# Nanobody edits against WD repeat-containing protein 47-like

Target, WD repeat-containing protein 47-like from Archosauria (possibly a single domain): MFFLLGSAVASVAVDPSGRLLATGQEDSSCMLYDIRGGRMVQSYHPHSSDVRSVRFSPGAHYLLTGSYDMKIKVTDLQGDLTKQLPIMVIGEHKDKVIQCRWHTQDLSFLSSSADRTVTLWTYNG

Starting nanobody, numbered sequentially along the chain: QVQLAETGGGLVQPGGARTLSCAASESIVGKFIMGWYRQAPGKPRELVAEISSRGSTFYGDSLKGRFTISRDNAANTVNLQMNNLAPEDTALYYCNALRFTDRGALNYWGQGTQVTVSS

Predicted starting complex, target first:
């Protein structure tokens, strides 16, 4: 099976449990797809430019997105996926974000950018 | 400031069982993603288990159903039941609480409790 989207798909991820697929598109949108049900759950616009990286957290409670709008955002997936999803800005670079990934050793994340940096975003509470 | 306190560690014989408990100083267990991580000497810290604010669970790859995470929202605790323990499970076990907000992340770690599995 394949799914034709209305814009160039720049990134794709499957959650570790195999329940959800996420894509990021050059029109700044993201799509969530229910793999087991075979249907799109919703499409939303977390960014104002290309979404070049999408990554699920290990338990699929969050979707990490990186965009050419220079921002790194997190979408909260813990609620009803058919309704408006909470979106938080959690990082920003001085130029396009190319890739972002959850760190495997804790709940921090890594990002790379056209500003010529790689950043580890950490938390101490 | 939220504090997390782990209990239940100690020395265990191979094949034994243990329950770790994490108590939070504030009512957060039903609102945060709660998790257990472990770190053995000379190794990176790794995810053991996590439970979402809605009760959905996820386990690290190497556990093969031996560990179970659960929570009690009224008691504000998160537990890790560990069965059939082996020497490779020897580690410092940490409780973690995470929630992303529009101003960043709230991320709290406990000091850890040592589990030692000896021959």
């Amino acid at each position: 099976m394949f799914f034709l989207l209305g814009s160039a798909v720049a990134s794709v991820a499957v959650d570790p449990s195999g329940r959800l697929l996420a894509t990021g598109q050059e029109d700044s949108s993201c799509m969530l797809y229910d793999i087991r049900g075979g249907r799109m759950v919703q499409s939303y616009h977390p960014h104002s430019s290309d979404v070049r990286s999408v990554r699920f957290s290990p338990g699929a409670h969050y979707l990490l997105t990186g965009s050419y709008d220079m921002k790194i955002k997190v979408t909260d997936l813990q609620g009803d996926l058919t309704k408006q999803l909470p979106i938080m800005v959690i990082g920003e670079h001085k130029d396009k974000v190319i890739q972002c990934r959850w760190h495997t050793q804790d709940l921090s994340f890594l990002s790379s950018s056209a500003d010529r940096t790689v950043t580890l975003w950490t938390y101490n509470g | 400031q939220v504090q997390l306190a782990e209990t239940g560690g100690g020395l265990v014989q191979p094949g034994g069982a243990r329950t770790l408990s994490c108590a939070a100083s504030e009512s957060i267990v039903g609102k945060f993603i709660m998790g257990w991580y472990r770190q053995a000497p000379g190794k990176p810290r790794e995810l053991v288990a996590e439970i979402s604010s809605r009760g959905s669970t996820f386990y690290g790859d190497s556990l093969k159903g031996r560990f179970t995470i659960s929570r009690d929202n009224a008691a504000n605790t998160v537990n890790l039941q560990m069965n059939n323990l082996a020497p490779e499970d020897t580690a410092l076990y940490y409780c973690n609480a995470l929630r992303f907000t529009d101003r960043g992340a709230l991320n709290y770690w406990g000091q850890g409790t040592q589990v030692t599995v000896s021959s």

All structures and binding effects below were predicted by computation, and none was measured.

Trial 1. S53R and S56R in CDR2 were evaluated together, and the predicted effect on binding was favorable. Arg53 kept a backbone hydrogen bond to target Gln78 and added a salt bridge with Asp76. Ser56 had only grazed target His61, whereas Arg56 hydrogen-bonded to it and to the Gly59 and Ala60 backbones, despite lying against the positively charged Arg19. Either longer side chain could have supplied the gain. The variant became the working design.

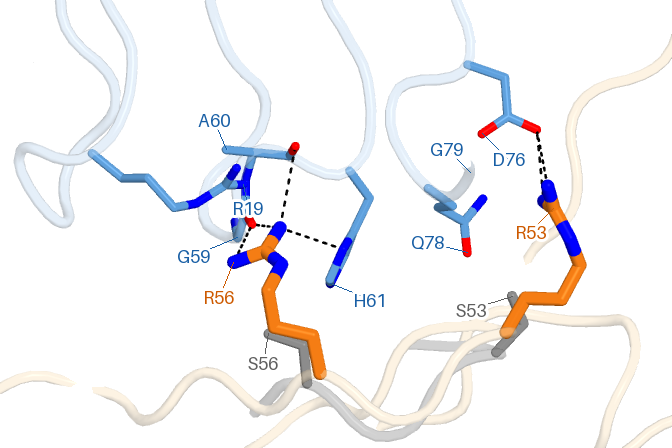
S53R and S56R (old side chains gray, new orange) with target Arg19, Gly59 to His61, Asp76 and Gln78 (blue). Dashes in these pictures mark polar contacts in a single prediction; the text counts only contacts that most of the models share.

Trial 2. According to the prediction, the R56G variant bound worse than the working design. Glycine gave up the hydrogen bonds to the target's Gly59 to His61 loop and the packing against Arg19. Those contacts apparently outweighed any repulsion between the arginines, and binder Arg56 stayed.

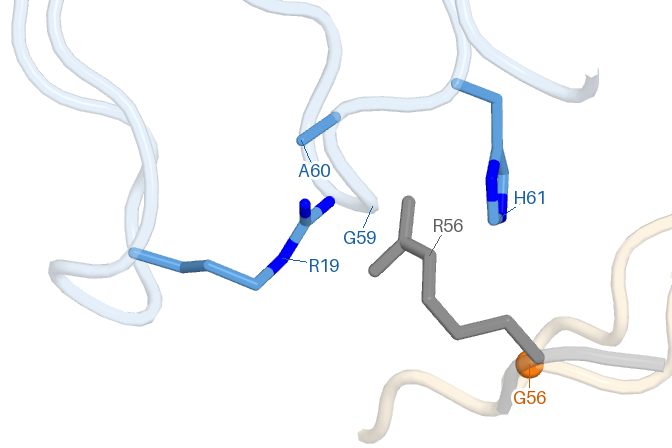
R56G beside target Arg19, Gly59, Ala60 and His61.

Trial 3. F58L with F100S, placed in the working design, seemed strongly unfavorable to predicted binding. No reliable pose emerged, and both edits were dropped. In CDR2, Phe58 had rested on target Pro16, Pro58 and Gly59, while Phe100 in CDR3 had sat against Tyr62, Val74, Ile90, Trp102 and Tyr123. Serine probably could not cover that hydrophobic patch, although its effect was not isolated.

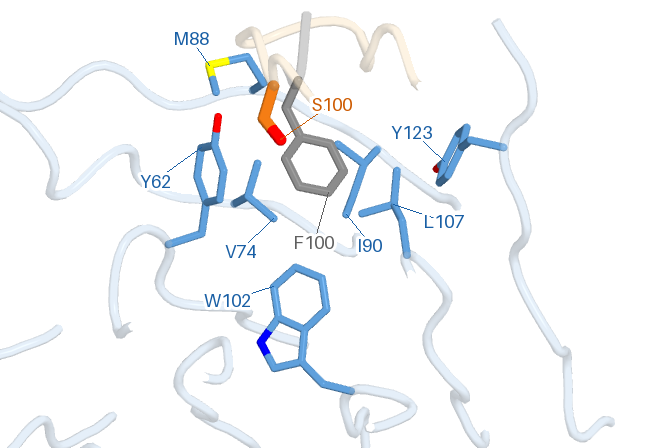
F100S, laid onto the earlier pose, among target Tyr62, Val74, Ile90, Trp102 and Tyr123.

Trial 4. I33L in CDR1 was assessed, and the computed call was strongly favorable. Leucine kept the packing against target His61 and Tyr62 but lost Gln78. The backbone of binder Arg56 gained a hydrogen bond to target His61, while CDR2 lost some packing on Gln78 and Pro16. A better fit around His61 was plausible, but the contacts did not explain so large a gain. Leu33 was carried forward.

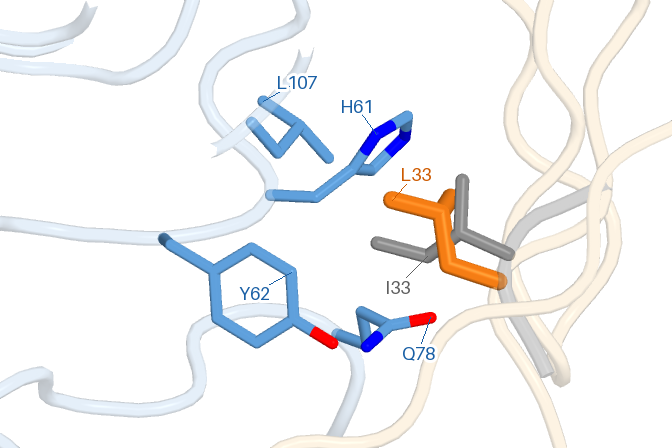
I33L near target His61, Tyr62, Gln78 and Leu107.

Trial 5. The variant with D102V and N107W, both in CDR3, was predicted to bind worse than the working design. Asp102 had hydrogen-bonded to the backbone of target Val89, and Asn107 had paired backbone to backbone with Gly125. Both bonds disappeared, leaving Val102 brushing target Met88 and Trp107 against target Leu107 and Tyr123. The added hydrophobic surface apparently did not compensate, and neither edit was kept.

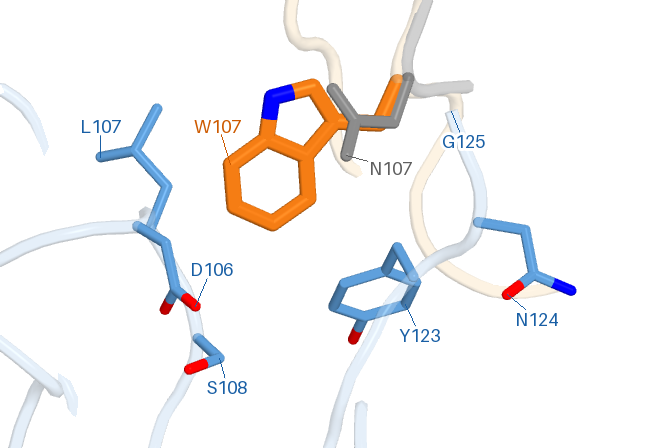
N107W near target Asp106, Leu107, Tyr123 and Gly125.

Trial 6. In the model, L33R with R53S appeared unfavorable to binding. Arg33 still lay against target His61 and Tyr62, but binder Glu50 and Arg56 each lost a hydrogen bond to His61. Ser53 forfeited the salt bridge with target Asp76. Either disturbance could have been responsible, and the pair was discarded.

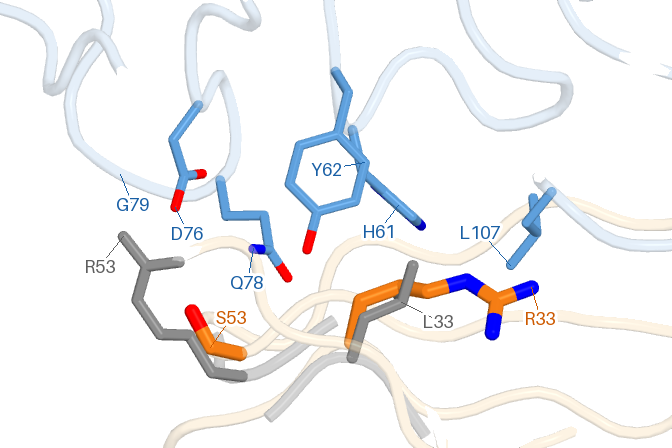
L33R and R53S with target His61, Tyr62, Asp76 and Gln78.

Trial 7. E50N in CDR2 and L98Y in CDR3 were evaluated, and the prediction was favorable. Asn50 hydrogen-bonded to target His61 as glutamate had, though without packing against it, and Tyr98 took over leucine's contact with target Leu107. A neutral partner for the histidine or a broader ring may have helped, but the contacts showed no clear cause. Both edits entered the working design.

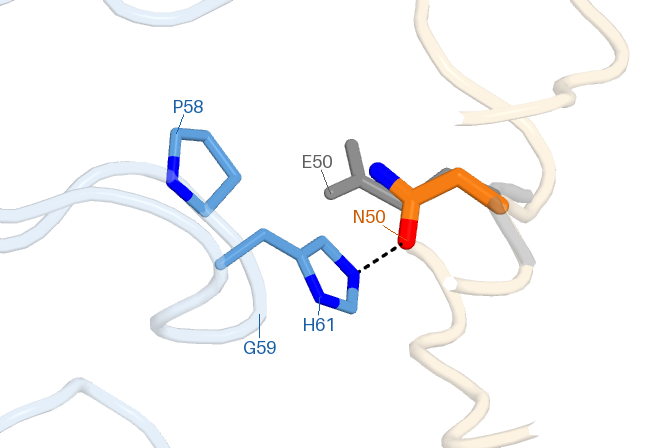
E50N beside target Pro58, Gly59 and His61.

Trial 8. By the prediction, R53H with Y98N bound worse than the working design. His53 still touched target Gln78 but lost the hydrogen bond to it and the Asp76 salt bridge. Asn98 stayed against target Leu107 and added a hydrogen bond to Tyr62, while binder Asp102 and Arg103 lost their polar links to the target's Val89 to Glu92 strand. The losses seemingly outweighed the new bond, and neither edit stayed.

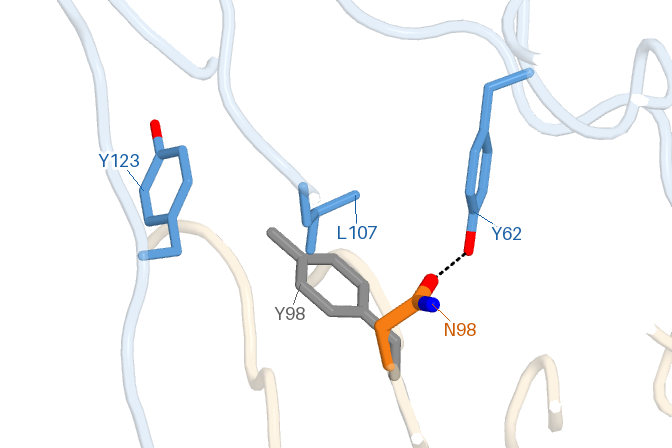
Y98N with target Tyr62, Leu107 and Tyr123.

Trial 9. R56Y and A105G, introduced together, looked strongly unfavorable to computed binding. The nanobody took a different pose. Position 56 left target Arg19 for Trp121, and CDR3 position 105 traded packing on target Tyr123 for backbone hydrogen bonds to Tyr62 and Asp76. Arg56, Ala105 or both may have helped hold the earlier orientation, and both were retained.

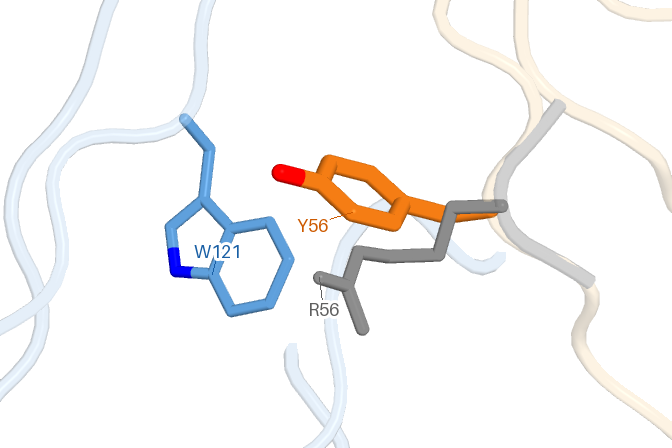
R56Y near target Trp121, with the old binder laid onto the new pose.

Trial 10. R54M with F100Q was assessed, and the computed call was strongly unfavorable. The variant could not be placed with confidence and was dropped. Arg54 in CDR2 had touched target Gly79, while Phe100 had covered the patch around target Val74, Ile90 and Trp102. As in trial 3, a polar replacement for that ring was the likelier cause, though again it came with another edit.

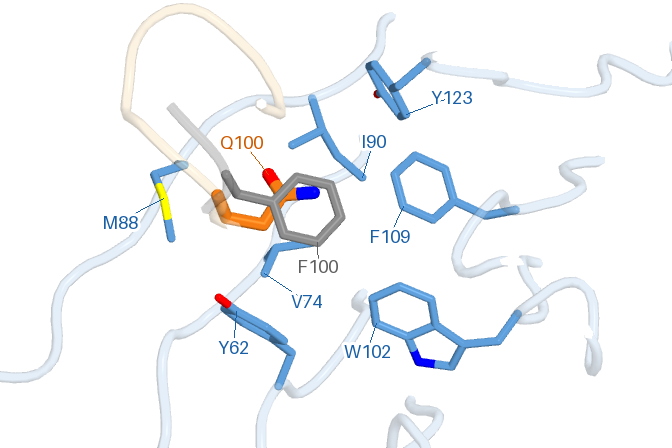
F100Q among target Tyr62, Val74, Ile90 and Trp102.

Trial 11. The N50E and D102R variant was predicted to bind less well than the working design. Glu50 kept the hydrogen bond to target His61, but Arg102 lost the one to target Val89. Neighboring Arg103 lost its own backbone bond to Val89 and its salt bridge with target Glu92. Adjacent positive charges may have unsettled CDR3, though the reversion at 50 could also have contributed. Neither edit was adopted.

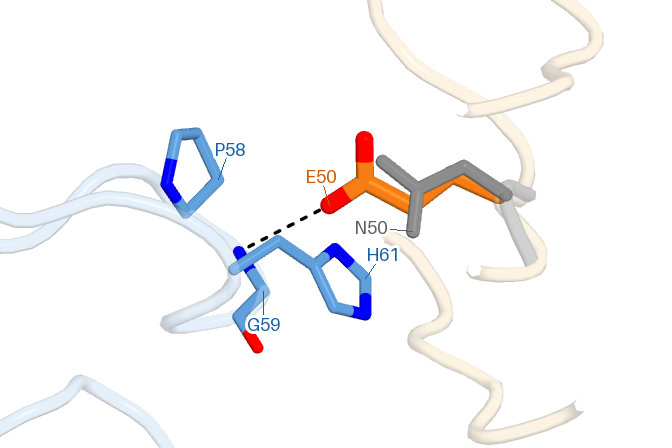
N50E beside target Pro58, Gly59 and His61.

Trial 12. D102M with R103Y, placed in the working design, seemed inconsequential for predicted binding. Met102 exchanged the hydrogen bond to target Val89 for packing on Met88. Tyr103 lost the salt bridge with target Glu92 but preserved both packing and backbone pairing with Val89, which perhaps mattered more than either charge. The working design was unchanged.

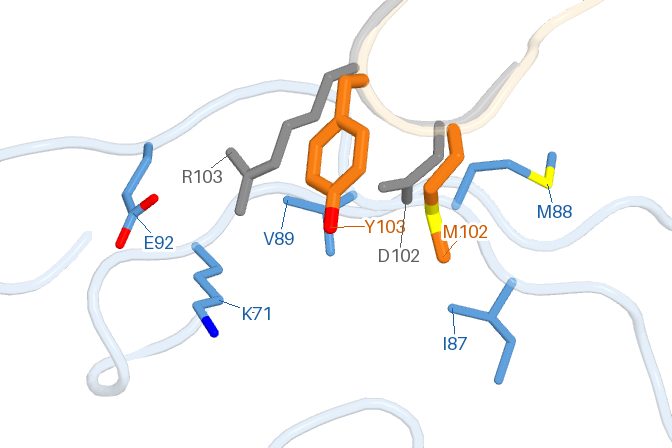
D102M and R103Y near target Met88, Val89 and Glu92.

Trial 13. L33R with R53V was evaluated, and the predicted effect was strongly unfavorable. Arg33 still contacted target His61 and Tyr62, but the pose shifted and binder Asn50 lost its hydrogen bond to His61. Val53 kept the backbone bond to target Gln78 but had no charge to offer Asp76. As in trial 6, the two effects could not be separated, and the pair was dropped.

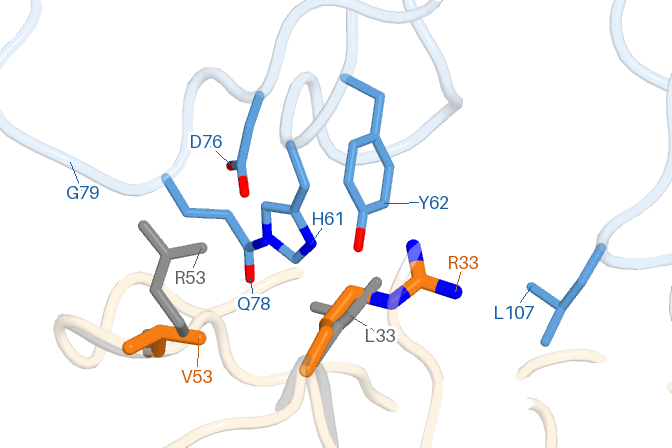
L33R and R53V with target His61, Tyr62, Asp76 and Gln78.

Trial 14. According to the prediction, F58I with Y98E bound far worse than the working design. Ile58 touched target Gly59 but no longer Pro58, and Glu98 put a carboxylate against hydrophobic target Leu107. Both the lost ring-on-proline packing and the poorly matched charge were plausible costs. Neither edit was kept.

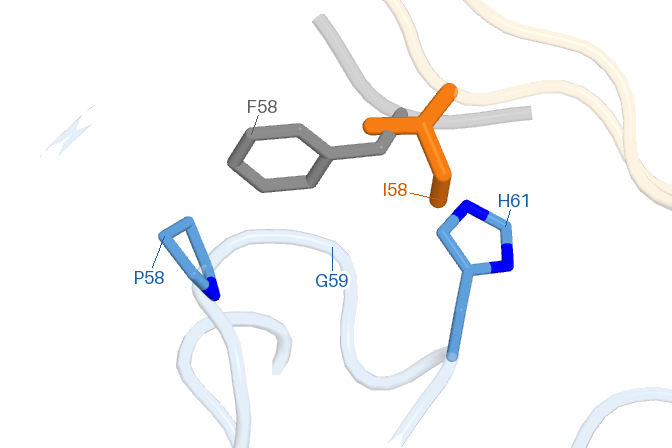
F58I beside target Pro58, Gly59 and His61.

Trial 15. In the model, F58Y appeared to make little difference to binding. Tyrosine lay on target Pro58 and Gly59 just as phenylalanine had, suggesting that the flat ring made the contact and the hydroxyl added little. Phe58 stayed.

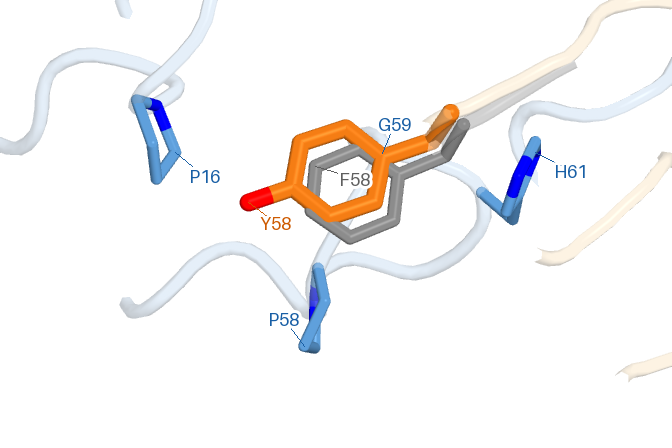
F58Y near target Pro16, Pro58, Gly59 and His61.

Trial 16. L33V and R54S were assessed together, and the computed call was favorable. Val33 kept contact with target His61 but released Tyr62, which gained packing from binder Tyr98 and a hydrogen bond from the Phe100 backbone. Phe100 also regained target Tyr123. Ser54 replaced arginine's contact with target Gly79 with a hydrogen bond to the Gly79-adjacent backbone of Gln78. The smaller side chains may have let the loops settle closer, and both were carried forward.

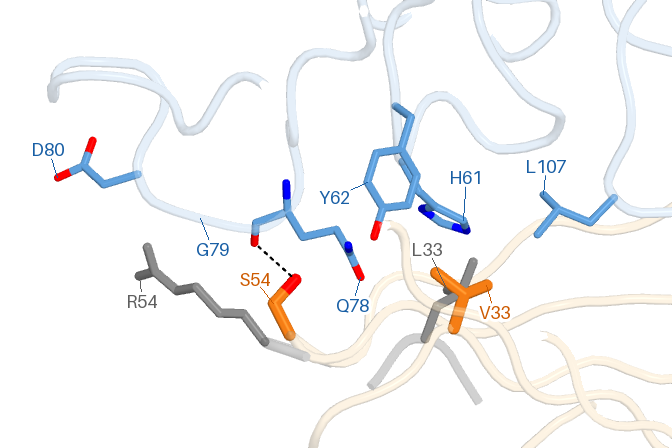
L33V and R54S with target His61, Tyr62, Gln78 and Gly79.

Trial 17. The Y98V and N107S variant was predicted to bind worse than the working design. Val98 reached target Leu107 but not Tyr62. Ser107 still touched target Tyr123, but lost hydrogen bonds to it and Asp106, lost Leu107, and moved its backbone pairing from Gly125 to Asn124. The shorter side chains probably left CDR3 less well supported, and neither was kept.

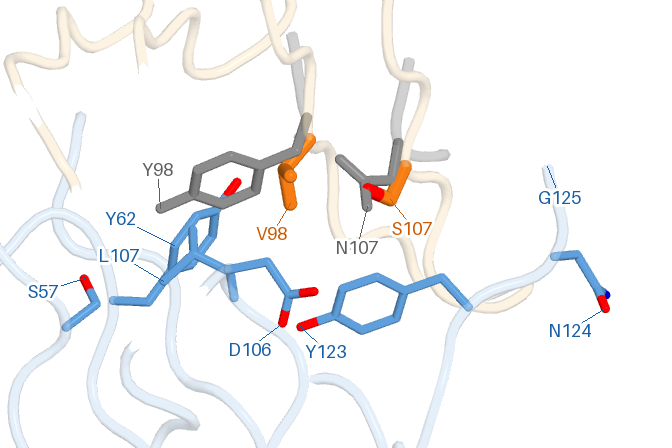
Y98V and N107S among target Tyr62, Asp106, Leu107 and Tyr123 to Gly125.

The best design came from trial 16 and was predicted to bind far better than the start. It carried I33V, E50N, S53R, R54S, S56R and L98Y.

Final sequence: QVQLAETGGGLVQPGGARTLSCAASESIVGKFVMGWYRQAPGKPRELVANISRSGRTFYGDSLKGRFTISRDNAANTVNLQMNNLAPEDTALYYCNAYRFTDRGALNYWGQGTQVTVSS

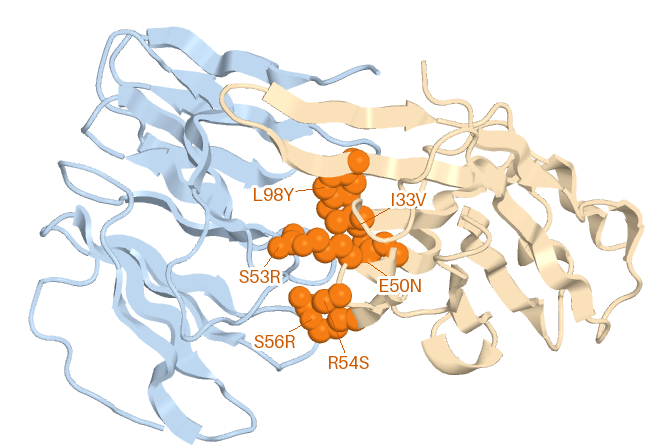
The final complex, with the target pale blue, the binder pale orange and side chains that differ from the start as orange spheres.

In CDR1 and CDR2, the predictions favored Arg56 along the target's Gly59 to His61 loop, Arg53 opposite target Asp76, and phenylalanine or tyrosine at 58 over target Pro58. Beside target His61, they preferred leucine to isoleucine at 33, and valine did better still when paired with Ser54. Small hydrogen-bonding residues at 50 and 54 were favored, though only in paired edits.

In CDR3, the predictions favored Phe100 on the target's hydrophobic patch, Tyr98 across target Tyr62 and Leu107, and Ala105 and Asn107 against target Tyr123, all on evidence from paired edits. Binder positions 102 and 103 tolerated uncharged replacements that preserved backbone pairing with target Val89.

The predictions argued against glycine at 56. They also disfavored combinations with a polar residue at 100, arginine at 33 or 102, glutamate at 98, an aliphatic residue at 58, tyrosine at 56, tryptophan or serine at 107, or the loss of Arg53.